# Mutations in a minibinder against a CheX-like protein

The target was a bacterial chemotaxis phosphatase CheX-like domain-containing protein.

Target sequence: MKAEHINPFIISVSKIMKDICMLDLKIGKPFIKDDKYEEDSSLIKLGIIGALKGEVVLNLHYETALAVISKMMMMPVAEIDAIGQSAISELGNMIAGNAATVFANNSIIIDITTPDYCTGKEYQTSSKQMFCIPFASDIGELSINVFIEE

Starting binder sequence: KLERIRRKIRQHREFERLLRKGYERRMRRLERRGDEAARREAEEMRRRYGRLARASRENLRAQVRQILAQ

Backbone model:
């Protein structure tokens, strides 16, 4: 996995979470993992098309997702409903848009598809290996998981 | 190309609609309270709503512009 294919996502997750959710992220060590997630995690799946082909999964642990939704919608939440799913999907959209801009600044032209929301329980696993970048924050853990086709 | 743009616009409009409805309901609730704490909360909510709505709109514009340039 090349740094030039990962760094735009790291930059964009960090920027959007700071700008939209007022969260500072502490990056952990990346690792390779199977394409599966905790059952109650909120997952935002994004496709990569263009100069690169692949998939990105933004994984918000359950409590992280509740706190993020609460910050975005300016109200407390106790569960993740359709409104909350729309908020997290738009968060994914903003991360994707920023990443596409950063890629373009590096002369890599991609489009990122509209996000699809699901839970870890609903997620359809595959045999592909994901490059996982974990993050910690004051409200919980999240990760960005990247697969780029060769 | 045109269909990709249409999907992005639809998703943005749905998010904006939900955000605006929630914001307006909460602002009306704060208006009914009418105390100083409610006014301070309303001002903070107005700033946050404006920031998020602008960020969402600017992101849509950037994504559409990029698709049209291809």
């Amino acid at each position: 996995m090349k740094a030039e294919h990962i760094n735009p996502f790291i930059i964009s997750v960090s920027k959007i979470m700071k700008d939209i959710c007022m969260l500072d992220l502490k990056i952990g060590k990346p690792f390779i993992k199977d394409d599966k997630y905790e059952e109650d995690s909120s997952l935002i799946k994004l496709g990569i098309i263009g100069a690169l082909k692949g998939e990105v999964v933004l994984n918000l642990h359950y409590e992280t997702a509740l706190a993020v939704i609460s910050k975005m919608m300016m109200m407390p939440v106790a569960e993740i409903d359709a409104i909350g799913q729309s908020a997290i999907s738009e968060l994914g959209n903003m991360i994707a848009g920023n990443a596409a801009t950063v890629f373009a600044n590096n002369s890599i032209i991609i489009d990122i598809t509209t996000p699809d929301y699901c839970t870890g329980k609903e997620y359809q696993t595959s045999s592909k290996q994901m490059f996982c970048i974990p993050f910690a924050s004051d409200i919980g853990e999240l990760s960005i998981n990247v697969f780029i086709e060769e | 190309k045109l269909e990709r743009i249409r999907r992005k616009i639809r998703q943005h409009r749905e998010f904006e609609r939900l955000l605006r409805k929630g914001y307006e309901r909460r602002m009306r609730r704060l208006e009914r309270r009418g105390d100083e704490a409610a006014r301070r909360e309303a001002e903070e909510m107005r700033r946050r709503y404006g920031r998020l709505a602008r960020a969402s709109r600017e992101n849509l514009r950037a994504q559409v512009r990029q698709i049209l340039a291809q």

All structures and binding effects described here came from computation, with no experimental measurement.

## Lys8→Ala

Lys8, on the binder's first helix, formed a salt bridge with target Asp111 and a hydrogen bond to the backbone of target Ile112. With alanine there, computed binding went down sharply. The mutant could not be placed reliably on the target, probably because a methyl group offers neither the charge nor the reach for those bonds. The starting design remained the incumbent, the best so far and the basis for the next mutant.

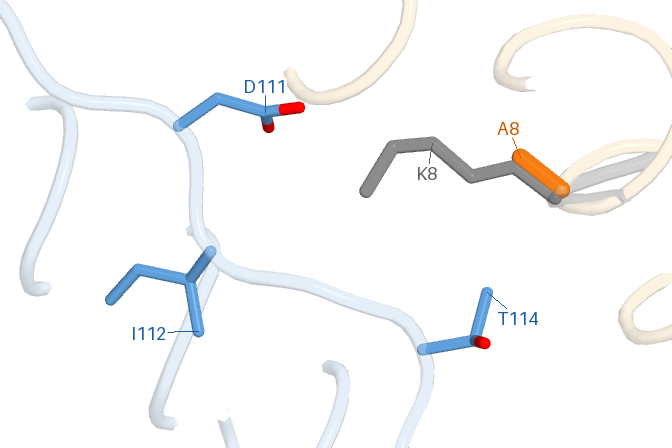
Lys8→Ala laid onto the earlier pose, with the old side chain in gray, the new one in orange and target Asp111, Ile112 and Thr114 in blue. Throughout, dashed lines are the polar contacts of just the one model drawn; only those that persist from model to model count as bonds in the text.

## Arg4→Ala

One helical turn earlier, binder Arg4 also paired with target Asp111. The alanine mutant was predicted to bind far worse. Its position on the target was again uncertain, suggesting that positive charges around this aspartate helped anchor the first helix.

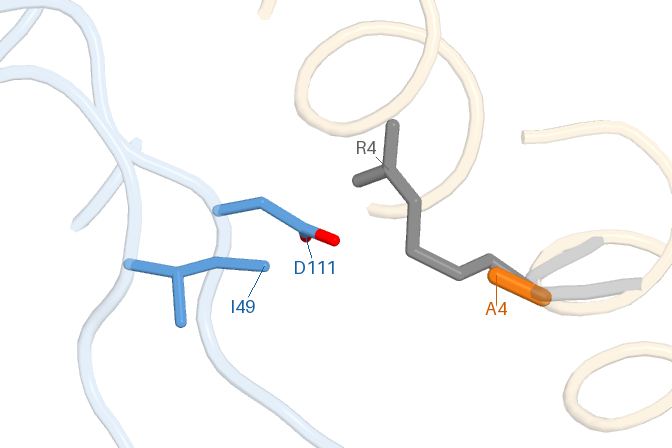
Arg4→Ala laid onto the earlier pose, beside target Ile49 and Asp111.

## Ala55→Leu

Ala55, on the binder's second helix, only grazed target Ile20 and Met94. Predicted affinity was lower with leucine. The larger side chain rested against Ile20, and binder Arg51 gained a salt bridge and a backbone hydrogen bond with target Asp19. These added contacts did not explain the decline.

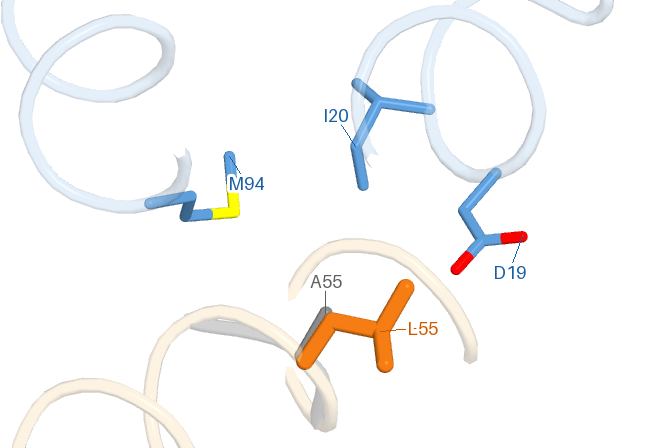
Ala55→Leu near target Asp19, Ile20 and Met94.

## Leu52→Trp

Binder Leu52, also on the second helix, lay against target Ile20 and Met72. Tryptophan made the modelled interaction much weaker, and no dependable arrangement emerged. The rigid indole was probably too large for this hydrophobic spot.

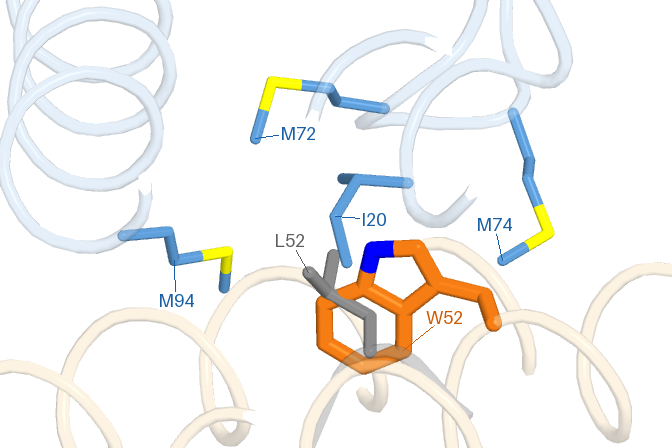
Leu52→Trp among target Ile20, Met72, Met74 and Met94.

## Arg26→Trp

From the first helix, binder Arg26 hydrogen-bonded to the backbone of target Met74. Computed binding fell steeply with tryptophan. The complex was too uncertain to show new contacts, though the indole may have fitted poorly against the target's methionine-rich loop.

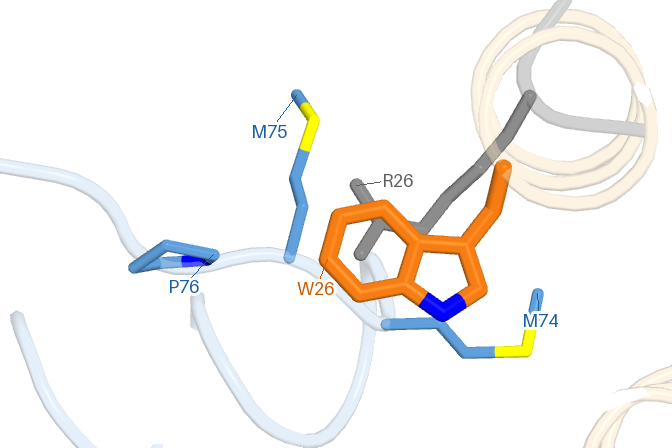
Arg26→Trp beside target Met74, Met75 and Pro76.

## Arg48→Gln

Arg48, on the binder's second helix, touched target Met74 and hydrogen-bonded to the backbone of target Lys71. The glutamine mutant was predicted to bind better and became the incumbent.

Gln48 kept the Met74 contact and bonded to the backbone of target Ile20 instead. A shorter, neutral amide may have suited these backbone groups and methionines better than a charged side chain. Elsewhere, binder Ser56 settled against target Glu90 and binder Gln66 bonded to the backbone of target Ala100, while binder Arg26 lost its bond to Met74.

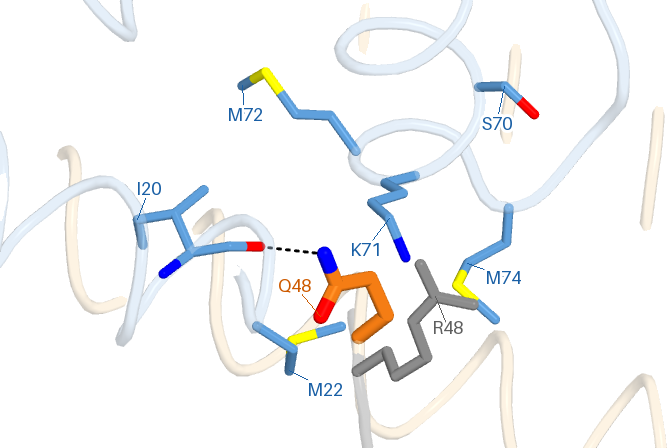
Arg48→Gln with target Ile20, Lys71, Met72 and Met74.

## Asn59→Ser

On the second helix, binder Asn59 hydrogen-bonded to the backbone of target Asn93 and leaned on target Met94. The modelled interaction got weaker with serine. Ser59 preserved those contacts, so the cost may have arisen elsewhere: among other rearrangements, binder Arg4 lost touch with target Ile49, and binder Gln11 with target Pro115.

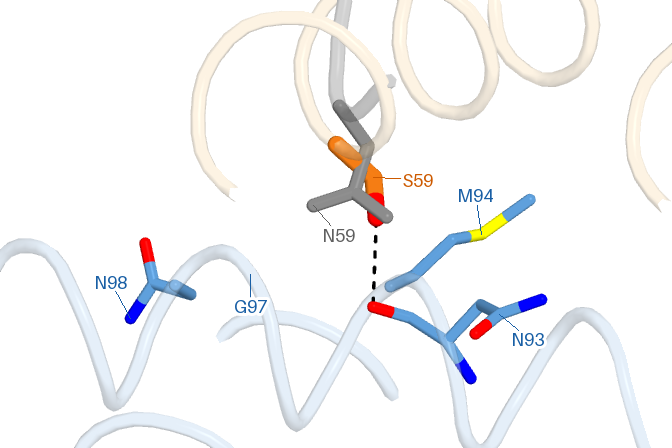
Asn59→Ser facing target Asn93, Met94, Gly97 and Asn98.

## Gln48→Trp

The incumbent's Gln48 bonded to the backbone of target Ile20 and touched target Met74. Predicted affinity was far lower with tryptophan. The ring spread over target Cys21, Met22, Lys71 and Met74, but the hydrogen bond disappeared, as did distant packing by binder Arg4, Gln66 and Ile67. Bulk here may have disturbed how the whole binder sat.

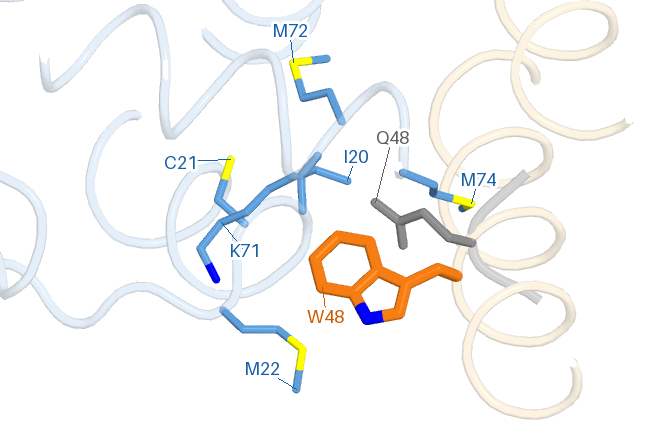
Gln48→Trp among target Ile20, Cys21, Met22, Lys71 and Met74.

## Lys8→Phe, Arg51→Phe and Leu52→Arg

Binder Lys8 bonded to target Asp111 and Ile112. On the second helix, binder Arg51 brushed target Asp19 and Met22, and binder Leu52 sat against target Ile20 and Met72. Together, the mutations sent computed binding down sharply, leaving no trustworthy placement. Losing the salt bridge and putting a charge into a hydrophobic site were both plausible causes, but their effects could not be separated.

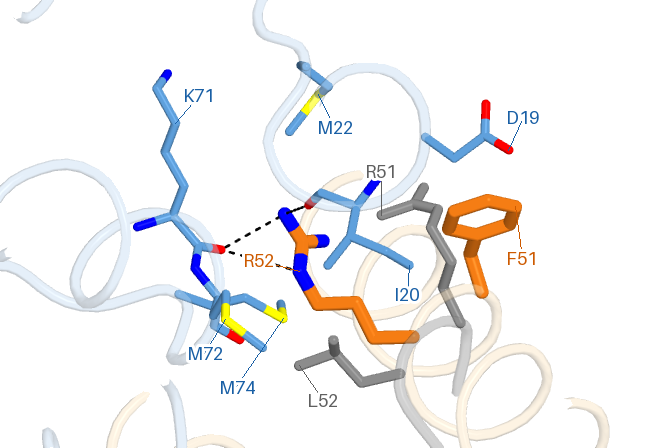
Leu52→Arg and Arg51→Phe near target Asp19, Ile20, Met22 and Met72.

## Lys8→Arg

This mutation exchanged one positive side chain for another where binder Lys8 met target Asp111 and the Ile112 backbone. The mutant was predicted to bind worse. Arg8 switched partners, forming a salt bridge with target Glu90 and a hydrogen bond with target Asn93. Charge alone was apparently insufficient, and lysine's compact tip may have fitted the original site better.

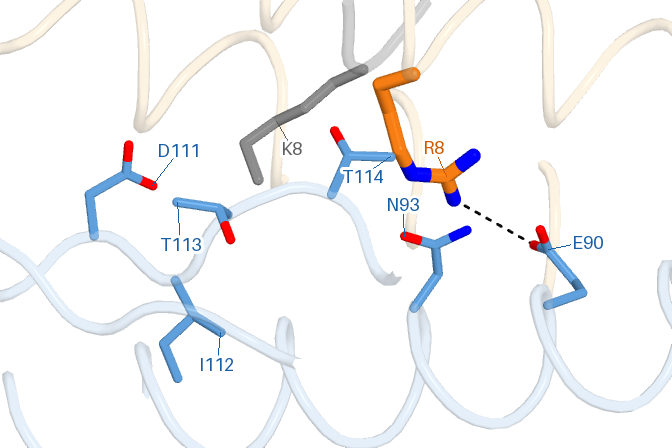
Lys8→Arg with target Glu90, Asn93, Asp111 and Ile112.

## Phe15→Ala

Phe15, on the binder's first helix, covered Ser86, Ala87 and Glu90 on a target helix. With alanine, the modelled interaction became much weaker. Ala15 scarcely reached Glu90, and binder Leu18 lost its contact with target Ile83. New contacts from binder Gln11 and Leu19 apparently could not replace the ring's broad packing surface.

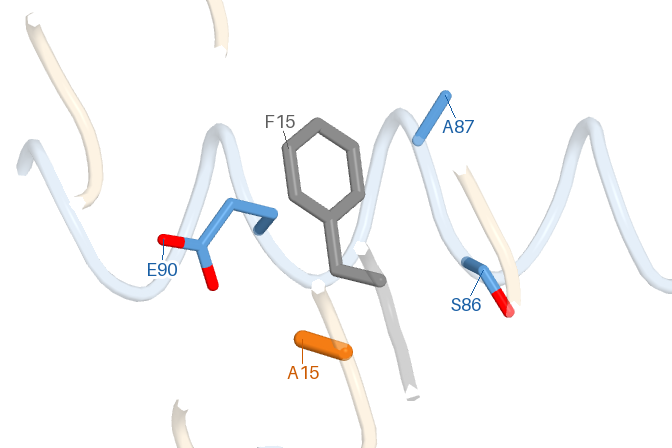
Phe15→Ala opposite target Ser86, Ala87 and Glu90.

## Gln11→His

In the incumbent, first-helix Gln11 hydrogen-bonded to target Glu90 and touched target Pro115. Computed binding went up with histidine, and the mutation was carried forward. His11 retained those contacts and also lay against target Thr114. Its ring probably helped by supplying a flat packing face along with a hydrogen-bond donor.

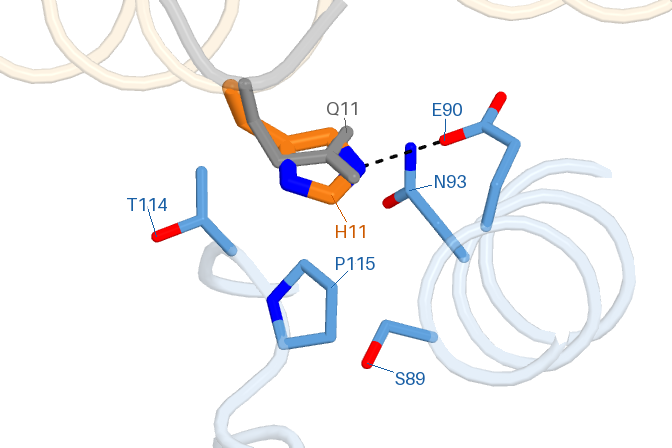
Gln11→His beside target Glu90, Thr114 and Pro115.

## Arg26→Tyr

By this stage, binder Arg26 rested on target Met75. Predicted affinity was higher with tyrosine, making this mutant the incumbent. Tyr26 covered target Met75 and Pro76. Nearby, binder Tyr23 gained contacts with target Met73 and Met75, including a hydrogen bond to the Met73 backbone, while binder Leu19 lost its packing against Met73. Methionine and proline both pack well against aromatic rings, and tyrosine may have fitted where the larger tryptophan, tried in an earlier design, had not.

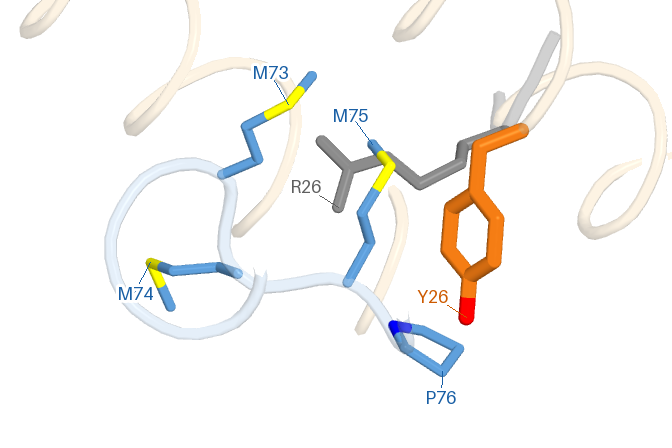
Arg26→Tyr alongside target Met73, Met74, Met75 and Pro76.

## Leu18→Phe

Binder Leu18, on the first helix, contacted target Ile83 and Ser86. Phenylalanine left computed binding about the same and was not kept. The ring also reached target Ala82, but binder Met45 lost contact with target Met74, so gains and losses may have cancelled.

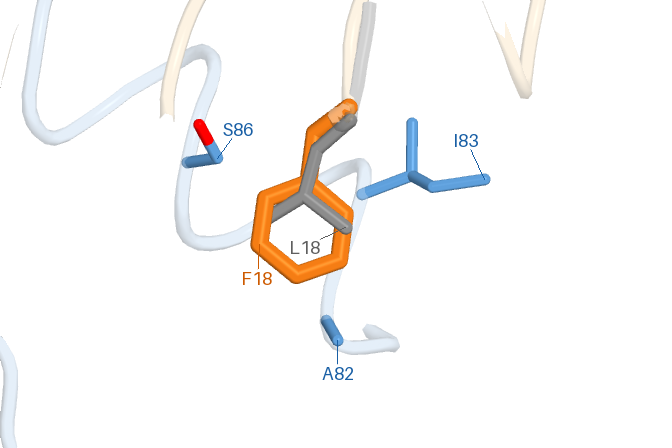
Leu18→Phe near target Ala82, Ile83 and Ser86.

## Leu19→Phe, Met45→Ala and Leu52→Val

On the binder's first helix, Leu19 only skimmed target Met73. On its second, Met45 lay against target Met74 and Met75, and Leu52 against target Met72. The modelled interaction got stronger, and all three mutations passed into the incumbent.

Phe19 now pressed against Met73, Val52 kept the Met72 contact, and Ala45 hardly reached the target. Binder Gln48 gained bonds to the backbones of target Ile20 and Lys71, although binder Tyr23 lost its recently acquired contacts. Redistributing bulk may have seated the helices better around the methionines, but no single mutation could be credited.

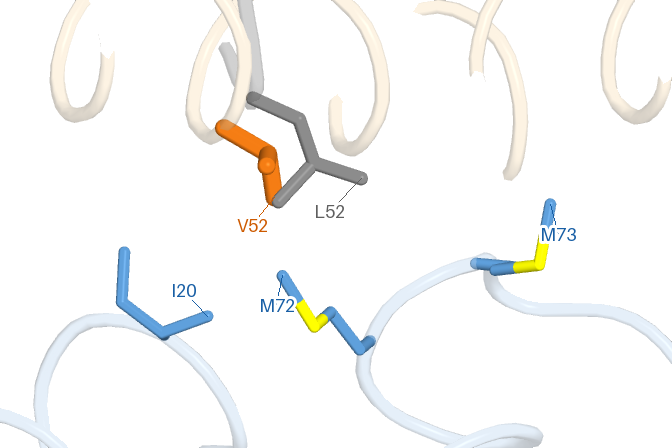
Leu52→Val with target Ile20, Met72 and Met73.

## Tyr23→Trp, Tyr26→Val and Asn59→Gln

Binder Tyr23 lightly touched target Met73 and Met75, binder Tyr26 covered Met75 and Pro76 of the target, and binder Asn59 engaged target Asn93 and Met94. Predicted affinity was essentially unchanged, so the incumbent stayed. Trp23 found no consistent partner, Val26 touched only Met75, and Gln59 lay on target Met94 and Gly97 without the Asn93 backbone bond. The lost contacts may have been dispensable, or the mutations may have offset one another.

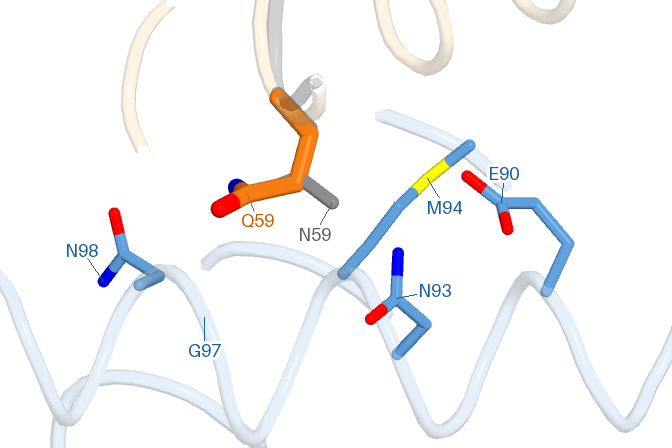
Asn59→Gln near target Asn93, Met94 and Gly97.

## Gln63→Asn

Late in the second helix, binder Gln63 hydrogen-bonded to target Asn93 and rested on target Gly97. The asparagine mutant was predicted to bind about equally well and was not adopted. Asn63 only just reached Gly97, and binder Asn59 lost its backbone bond to Asn93, suggesting that bonds to this target residue contributed little.

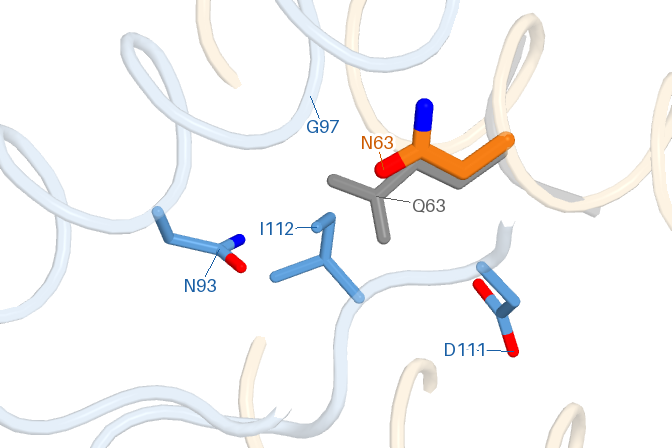
Gln63→Asn with target Asn93, Gly97, Asp111 and Ile112.

## Val52→Ala

The incumbent's Val52 sat against target Met72. Trimming it to alanine drove computed binding far down. The binder shifted, Ala52 met target Ile20 instead, and binder Lys8 lost its bonds to target Asp111 and Ile112. Alanine was probably too small to hold the helices in position.

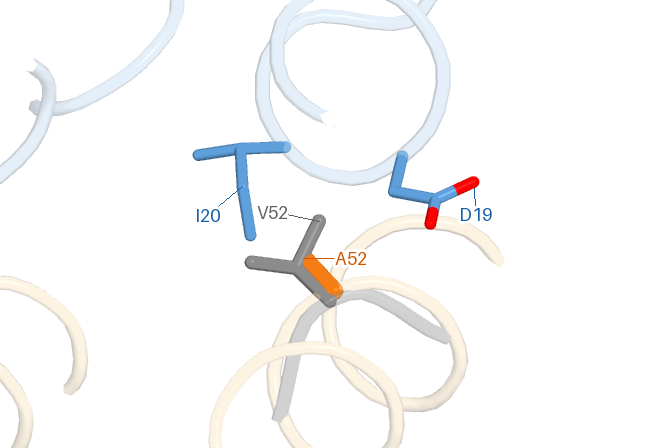
Val52→Ala near target Asp19 and Ile20, with the old binder laid onto the new pose.

## Arg7→Phe, Ala45→Phe and Asn59→Trp

Binder Arg7, on the first helix, grazed target Thr114, as binder Ala45 did target Met73 and Met74. Binder Asn59 contacted target Met94 and the Asn93 backbone. With all three made aromatic, predicted affinity was much lower. Phe7 lay on Thr114 and Phe45 on Met74, while Trp59 touched Met94 and bonded to its backbone. However, the binder moved, separating its His11 from target Thr114 and Pro115 and breaking the bond from its Lys8 to target Ile112. The combined bulk probably displaced these anchors.

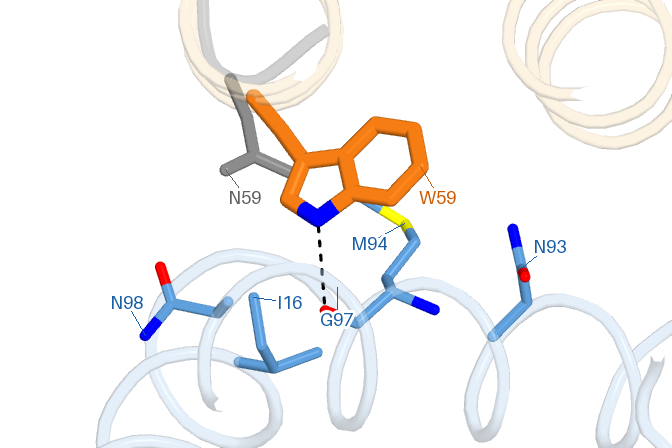
Asn59→Trp near target Ile16, Asn93, Met94 and Gly97, with the old binder laid onto the new pose.

## The final design

The best design carried Gln11→His, Leu19→Phe, Arg26→Tyr, Met45→Ala, Arg48→Gln and Leu52→Val. It was predicted to bind far better than the starting design, and its interface was modelled with confidence.

Final binder sequence: KLERIRRKIRHHREFERLFRKGYERYMRRLERRGDEAARREAEEARRQYGRVARASRENLRAQVRQILAQ

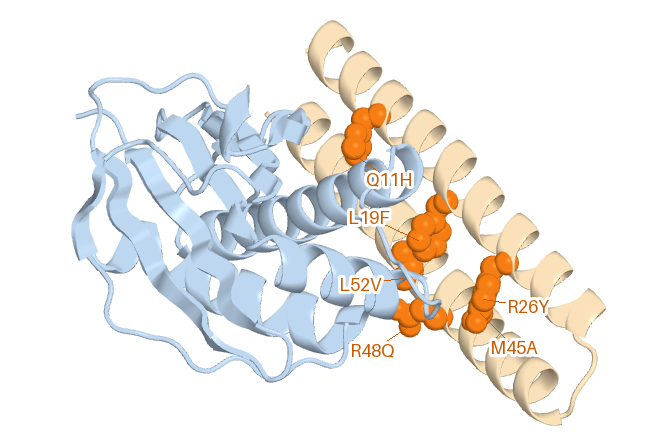
The whole final complex, with the target in pale blue, the binder in pale orange and the side chains that differ from the start as orange spheres.

## What the predictions favored

On the binder's first helix, the predictions favored positive charges facing target Asp111: arginine at position 4 and specifically lysine at 8. They also favored histidine at 11 between target Glu90, Thr114 and Pro115, a broad phenylalanine ring at 15 against target Ala87 and Glu90, and tyrosine at 26 over target Met75 and Pro76.

On the second helix, they favored glutamine at 48 to bond with the target backbone, and a medium-sized hydrophobic side chain, valine or leucine, at 52 against target Met72. Binder Phe19, Ala45 and Val52 were supported as an improvement only as a set. Asparagine was preferred to serine at 59, while binder positions 18 and 63 tolerated the substitutions tried.

The predictions argued against alanine at binder positions 4, 8, 15 and 52, tryptophan at 26, 48 and 52, and leucine at 55. Extra local packing often failed to raise computed binding, especially when established contacts elsewhere were lost with it.